A cysteine sits in a loop at the tail of this target, a bacterial thioesterase domain-containing protein. The site runs from there across several strands to a proline-rich loop and nearby helices, and a 68-residue minibinder lays two helices over it.

Target: MNPLKMTGLEIMQAFAQGHFPEPGIAKTMPMKPVEVEQGRIVFSAIADERHTNPLGGVHGGFAATILDSVTGCATHTVLAAGESYGTTDLNIKMCRPIPFNTPLIAEGKVINVGRNLVISEGYIRDEDGKLYAHATATNMIIRCSA

Starting binder: SERIEQLKAFIEYFEAQIRLVEQALKKLPDGDEEEREVIESVLEEHKGERLYMAEQLAEEEEAEREAQ

Predicted complex (target, then binder):
């Protein structure tokens, strides 16, 4: 596999299939891609004791990290080979406290692809469909144009 | 090994992405401070990922030597 010649969709598909090394954040945040499509990605995630806030619940930063990942990765799936991106805005609503040791499903979806910006949203749910958090994100496309 | 070759490929990938982002910074017009800050952040992220992959490669190469 040569990632230099792969589209963003191909790269994300290869990650979901286990063909590429995991990024460093995966060591501390148990999350991984399980479904990949153009403009859409699904992660599995689960919070454990490492994610405890000072009051004993799951830290909001866990939800924020997952939502940043699924919105960013959904953006990546619509990029051409050699394009990069950066997050300029991430807005999160915490809807319910995330429980420990509970399988979560996080979905990122592209809403709009402009010339220089991608708008996406993300959701964190459990297996019963209960909503825990929502985000919107803006990502800037970075190109070295010809 | 396959994992070692994938790590080497991703180090090369991030090195190319770093060059791409550096070129984007050079071409950025004056007065685009918010855009410059985003691009600089992406540059640092790519450098961080390259370093992480290099550390993983060193660990994998050591593990292979010890298994021989």
């Amino acid at each position: 596999m040569n990632p230099l010649k792969m589209t963003g969709l191909e790269i994300m598909q290869a990650f979901a299939q286990g063909h590429f090394p995991e990024p460093g954040i995966a060591k501390t945040m148990p999350m991984k891609p399980v479904e990949v499509e153009q403009g859409r990605i699904v992660f599995s995630a689960i919070a454990d004791e490492r994610h405890t806030n000072p009051l004993g619940g799951v830290h909001g930063g866990f939800a924020a990290t997952i939502l940043d990942s699924v919105t960013g990765c959904a953006t990546h799936t619509v990029l051409a080979a050699g394009e990069s991106y950066g997050t300029t805005d991430l807005n999160i609503k915490m809807c319910r406290p995330i429980p420990f040791n509970t399988p979560l499903i996080a979905e990122g979806k592209v809403i709009n692809v402009g010339r220089n910006l991608v708008i996406s949203e993300g959701y964190i749910r459990d297996e019963d469909g209960k909503l825990y958090a929502h985000a919107t994100a803006t990502n800037m496309i970075i190109r070295c144009s010809a | 090994s396959e994992r070692i070759e994938q790590l080497k490929a991703f180090i090369e990938y991030f090195e190319a992405q770093i060059r791409l982002v550096e070129q984007a910074l050079k071409k950025l017009p004056d007065g685009d401070e918010e855009e410059r800050e985003v691009i600089e952040s992406v540059l640092e992220e790519h450098k961080g990922e390259r370093l992480y992959m290099a550390e993983q490669l060193a660990e994998e190469e050591e593990a292979e030597r010890e298994a021989q």

Nothing here is measured: the structures are predictions, and a computational model judges each change in binding. Every mutant is built on and compared with the incumbent, the best design so far.

## Tryptophan at 13

Binder Y13, on the first helix, rests against target P3, L4 and I11. What does Y13W do? Predicted affinity falls. The model cannot place the mutant reliably, perhaps because the larger ring does not fit.

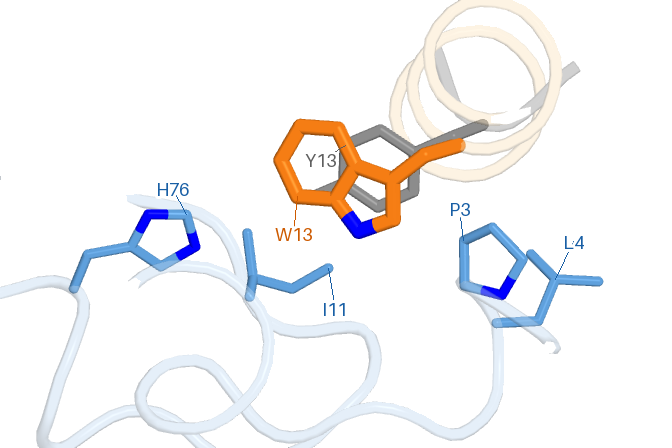
Y13W beside target P3, L4, I11 and H76, with the old side chain gray, the new one orange and the target blue. Throughout, dashed lines are the polar contacts of just the one model drawn; the description keeps to bonds found in a majority of the models.

## Two light contacts

Binder A16 grazes target L4, and Q56, on the second helix, grazes target K27. How does A16L with Q56W fare? It is a poorer predicted binder. Its pose is uncertain, and either larger side chain might crowd the interface.

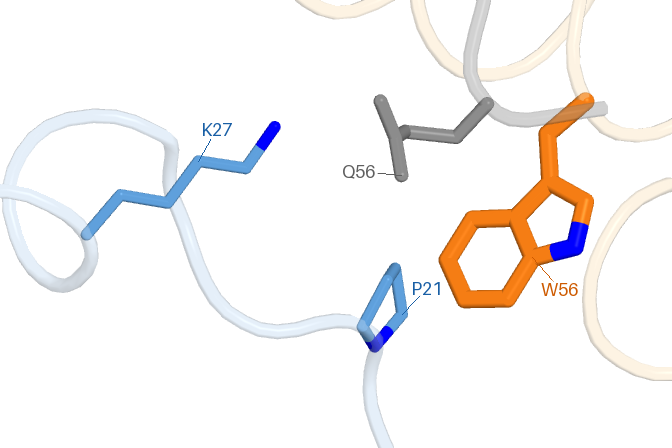
Q56W with target P21 and K27.

## Rings rearranged

Binder Q6 skims target H19, F20 and P21, F10 lies on target P3, F15, F20 and P21, and H46 hydrogen-bonds to target S84. What if Q6F, F10L and H46S join Y13W? The set is predicted to destabilize the complex. No dependable pose emerges, and since Y13W loses alone, we learn little about the rest.

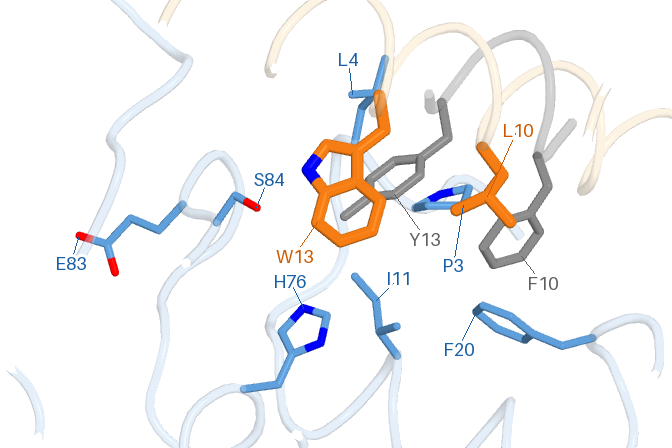
Y13W and F10L near target P3, L4, I11 and F20.

## Valine at 10

Can F10V stand in for the ring that spans target P3, F15, F20 and P21? Predicted affinity holds steady. Valine reaches only F20 and P21, suggesting that a smaller nonpolar group suffices.

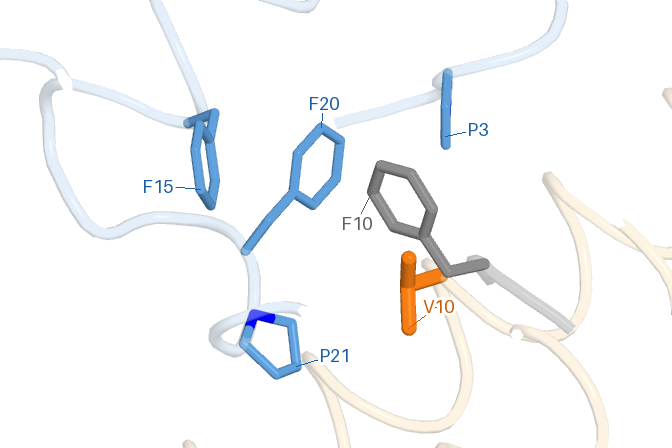
F10V with target P3, F15, F20 and P21.

## Along the second helix

Binder E35 meets target M140, V42 meets target I142, E49 brushes target P23 and G24, and E61 has no steady partner. What comes of E35A, V42A, E49S and E61L? Predicted binding is about the same. The alanines keep faint contacts, while S49 and L61 have none that last, so the original side chains may contribute little.

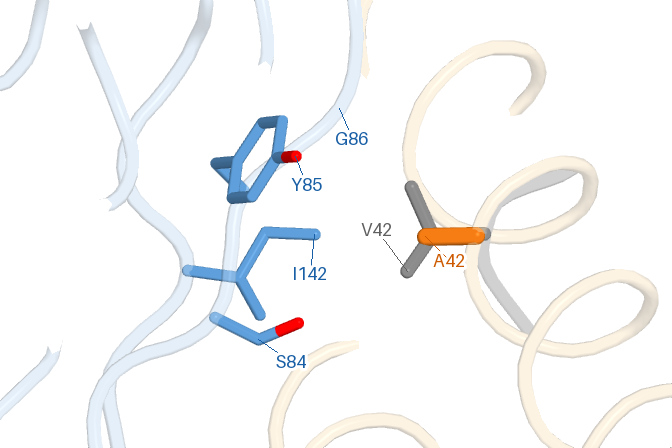
V42A with target S84, Y85, G86 and I142.

## Positions 6 and 17

Binder Q6 skims target H19 through P21, and Q17 skims target G82 through S84. Do Q6M and Q17F suit these spots? Predicted affinity drops. With no trustworthy pose, the contacts offer no explanation.

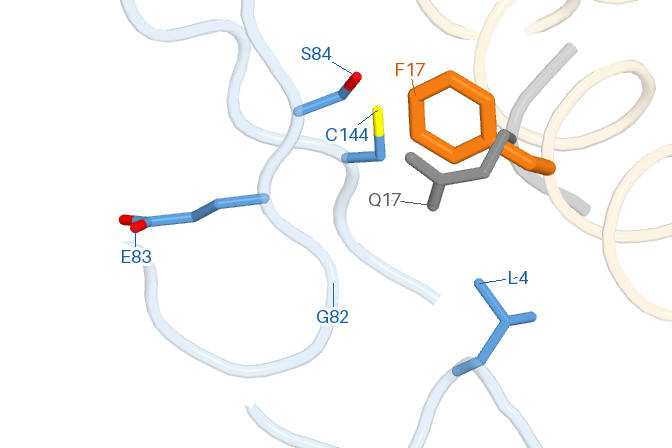
Q17F with target G82, E83 and S84.

## Beside the cysteine

Binder Q23 leans on target C144. Does Q23M make a difference? The predicted complex is about as stable as before. Methionine keeps the contact, which apparently accepts a polar or nonpolar side chain.

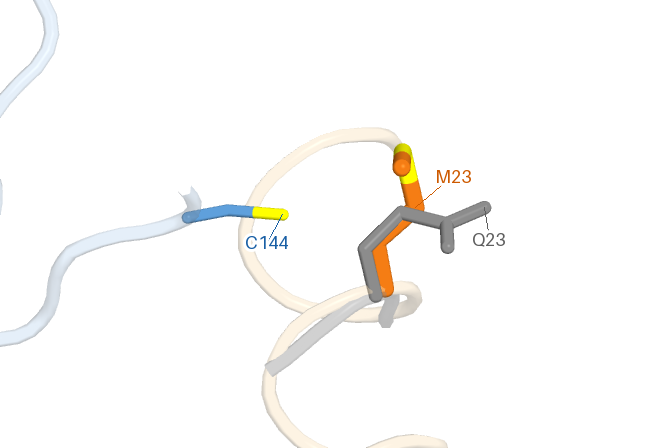
Q23M with target C144.

## Positions 7 and 52

Binder L7 covers target P21, and Y52 lies along target P23, G24 and K27. What follows from L7G with Y52T? The mutant is a poorer predicted binder. Its placement is unresolved, though lost packing surface is a plausible cause.

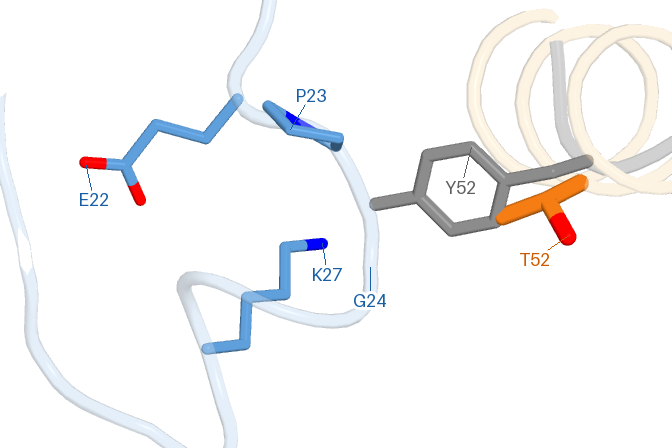
Y52T with target E22, P23, G24 and K27.

## A pair of methionines

What about Q6M with Q17M, at the glutamines bordering target H19 and S84? Predicted affinity hardly moves. M6 packs against target M1 and H19 through P21, and M17 against target G82 and S84. Only position 17 differs from the Q6M/Q17F mutant, so the rigid phenyl ring is the likely trouble there.

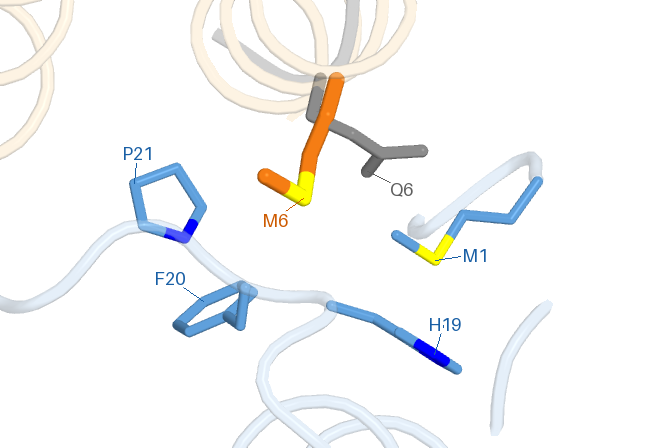
Q6M with target M1, H19, F20 and P21.

## Along the first helix

Binder A9, F10 and Y13 surround target P3, while binder K27 brushes target C144 and S145. How do A9I, F10L, Y13E and K27N fare together? Predicted affinity falls sharply, and the model settles on no pose. A charge beside nonpolar target L4 and I11 could be costly, but Y13E is not isolated.

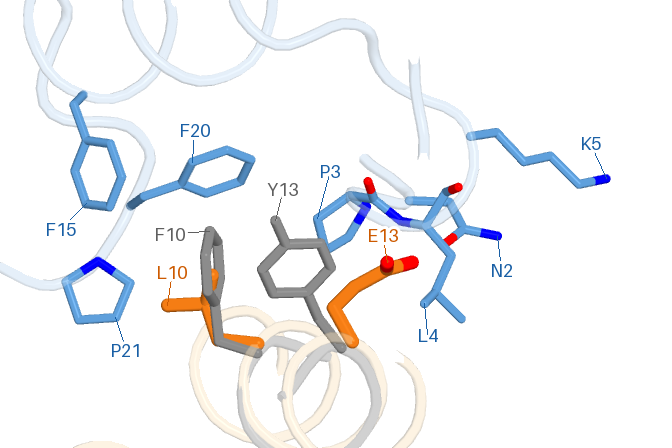
F10L and Y13E, laid onto the incumbent's pose, near target P3, L4, F15 and F20.

## Glutamine and proline

Binder F10 occupies the patch around target F20, and binder K27 sits lightly by target S145. What happens with F10Q and K27P? They are predicted to destabilize the complex. The pose is unclear; glutamine may suit the oily patch poorly, or proline may disrupt the helix.

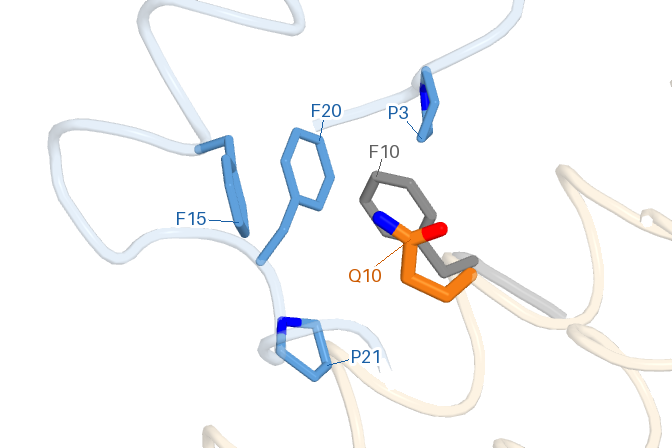
F10Q with target P3, F15, F20 and P21.

## Edits on both helices

Binder R3 and L7 flank target P21, Y13 contacts target I11, and I39 sits on target M140 and I142. What do R3Q, L7E, Y13M and I39K bring? This is a much poorer predicted binder, with no reliable placement. Putting two charges on nonpolar contacts may be responsible.

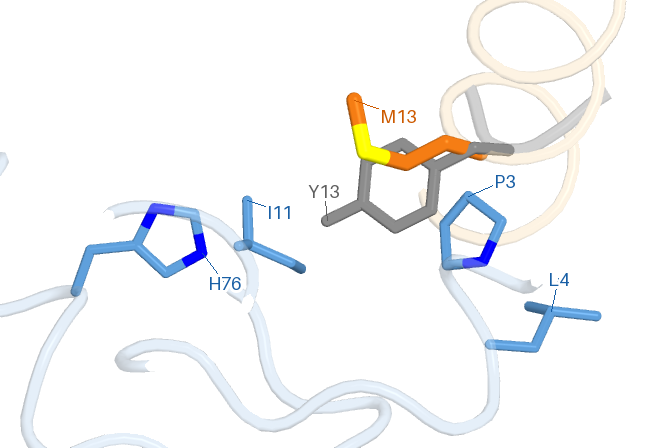
Y13M with target P3, L4, I11 and H76.

## Lysine at 3

Binder R3 just reaches target P21. Does R3K matter? Predicted affinity is essentially unchanged. Lysine makes no lasting contact, so that touch seems dispensable.

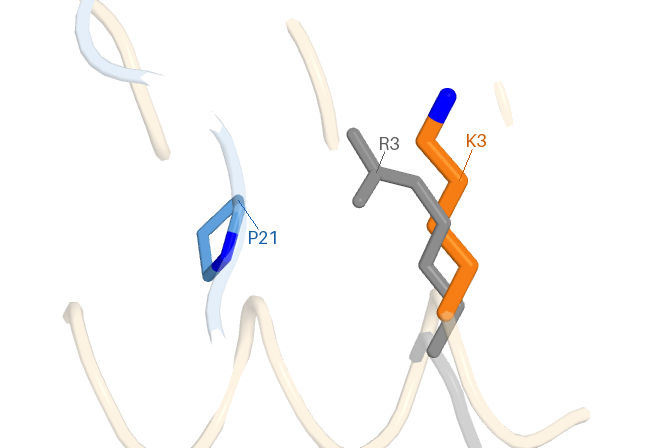
R3K with target P21.

## Charge at 27

Binder K27 only brushes target C144 and S145. What does reversing its charge with K27E do? Predicted affinity rises, and the mutant becomes the incumbent. E27 packs against both residues and hydrogen-bonds to the backbone and side chain of target S145. A carboxylate can accept hydrogen bonds, which lysine's charged amine cannot, and this probably explains the gain.

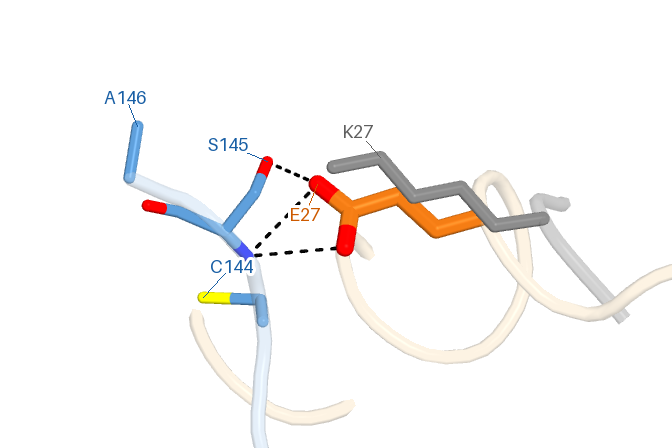
K27E with target C144, S145 and A146.

## Around the proline loop

In the incumbent, F10 contacts target F15, F20 and P21, and M53 also rests on that proline. How does F10M with M53Y compare? The pair is predicted to stabilize the complex, and both edits carry forward. M10 contacts target P3, F20 and P21, while Y53 packs on target P21 and E22 and hydrogen-bonds to the P21 backbone. That bond may help, but the edits cannot be separated.

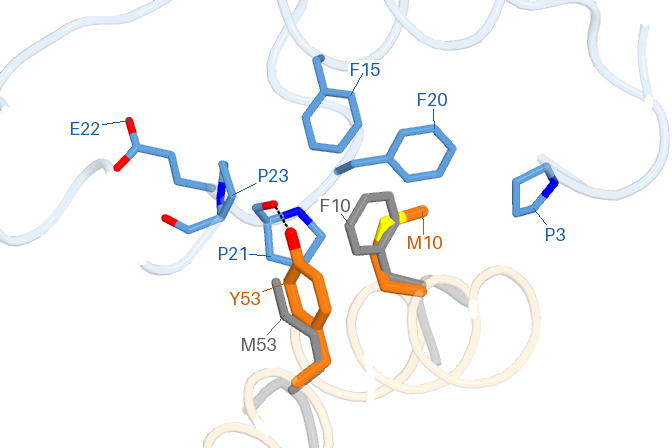
F10M and M53Y with target P3, F15 and F20 through P23.

## Four close relatives

Binder E12 touches target L4, Y13 target P3 and I11, and V38 target G86, T88 and M140, while H46 bonds to target S84. What comes of E12D, Y13F, V38L and H46Q? Predicted affinity plunges. F13 keeps its partners and adds target H76, but D12 loses contact, L38 retains only M140, and Q46 loses the hydrogen bond. These losses may add up.

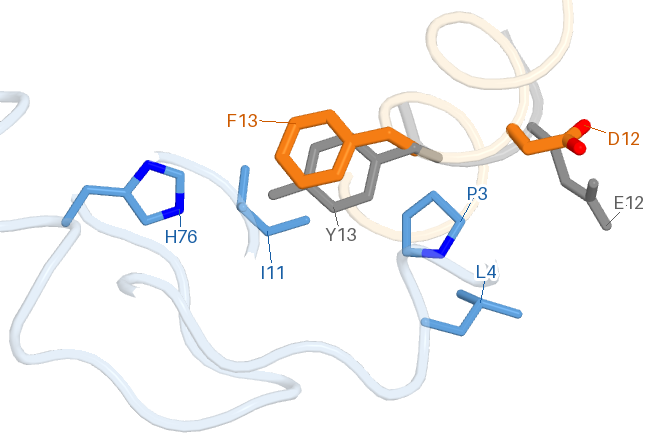
Y13F and E12D with target P3, L4, I11 and H76.

## Charge at 2

Binder E2 has no steady target contact. Does E2K register? Predicted binding stays level. Lysine finds no partner either, as expected away from the interface.

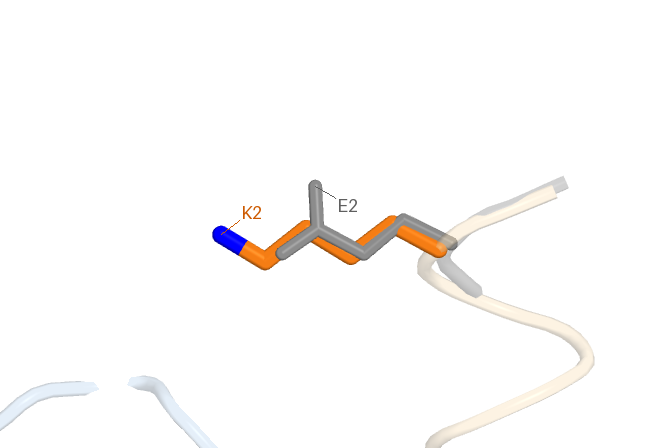
E2K, with no target residue close enough to draw.

## Both ends of the site

Binder Q6 now hydrogen-bonds to the target H19 backbone, L7 covers target P21, A24 grazes target I142 through C144, and V38 sits on target G86, T88 and M140. What about Q6G, L7Y, A24R and V38T? The mutant is a better predicted binder and takes over as incumbent.

G6 gives up its bond, Y7 stays on P21, R24 packs on I142, and T38 keeps T88 and M140. Binder Y13 gains a hydrogen bond to target H76, and L20 adds packing on target S84 and R143. The binder may seat better overall, though no single edit can take credit.

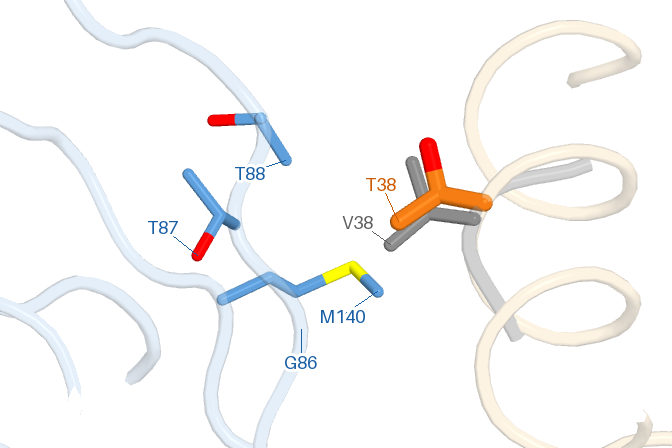
V38T with target G86, T87, T88 and M140.

## Serine and proline

Binder M10 spans target P3, F15, F20 and P21, and I39 contacts target M140 and I142. What do M10S and I39P do? Predicted affinity declines. S10 reaches only P21, while P39 keeps both partners. Lost nonpolar coverage, a strained helix or both could explain it.

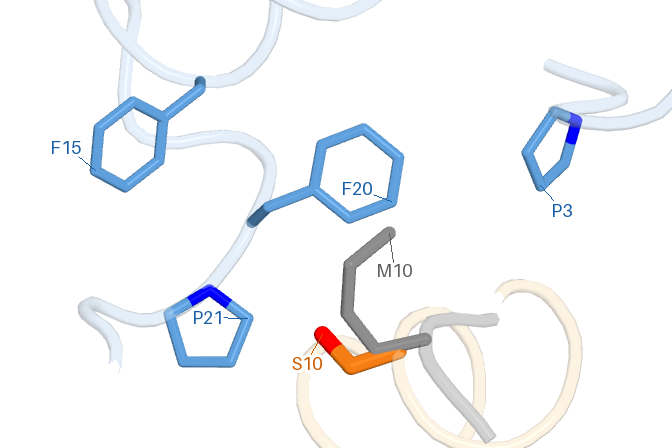
M10S with target P3, F15, F20 and P21.

## What the target wants

The best design carries Q6G, L7Y, F10M, A24R, K27E, V38T and M53Y. It is a far better predicted binder than the start, with a confidently modelled interface.

Final binder: SERIEGYKAMIEYFEAQIRLVEQRLKELPDGDEEERETIESVLEEHKGERLYYAEQLAEEEEAEREAQ

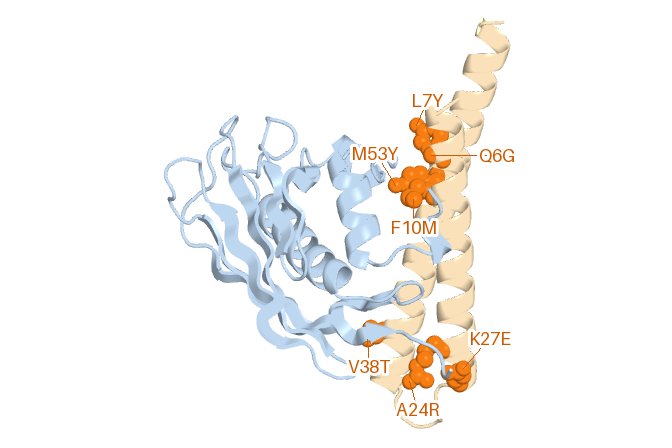
The final complex, with the target pale blue, the binder pale orange and the changed side chains as orange spheres.

The predictions favor glutamate at binder position 27, hydrogen-bonding to target S145; this is the only gain traced to a single edit. Around target P21, they favor tyrosines at binder 7, 52 and 53 and a nonpolar residue at 10, where methionine, phenylalanine and valine all serve. Binder Y13 is worth keeping for its packing on target P3 and its bond to H76.

Across the site, the best model has binder L20 and R24 packing along target R143 and I142, compact T38 and nonpolar I39 on target M140, and Q17 and H46 bonding to target S84. Binder positions 2, 3 and 23 appear forgiving.

The predictions argue against tryptophan at binder 13 and phenylalanine at 17. More tentatively, since these edits come in groups, they discourage charges at 7, 13 and 39, polar residues at 10, and prolines within either helix.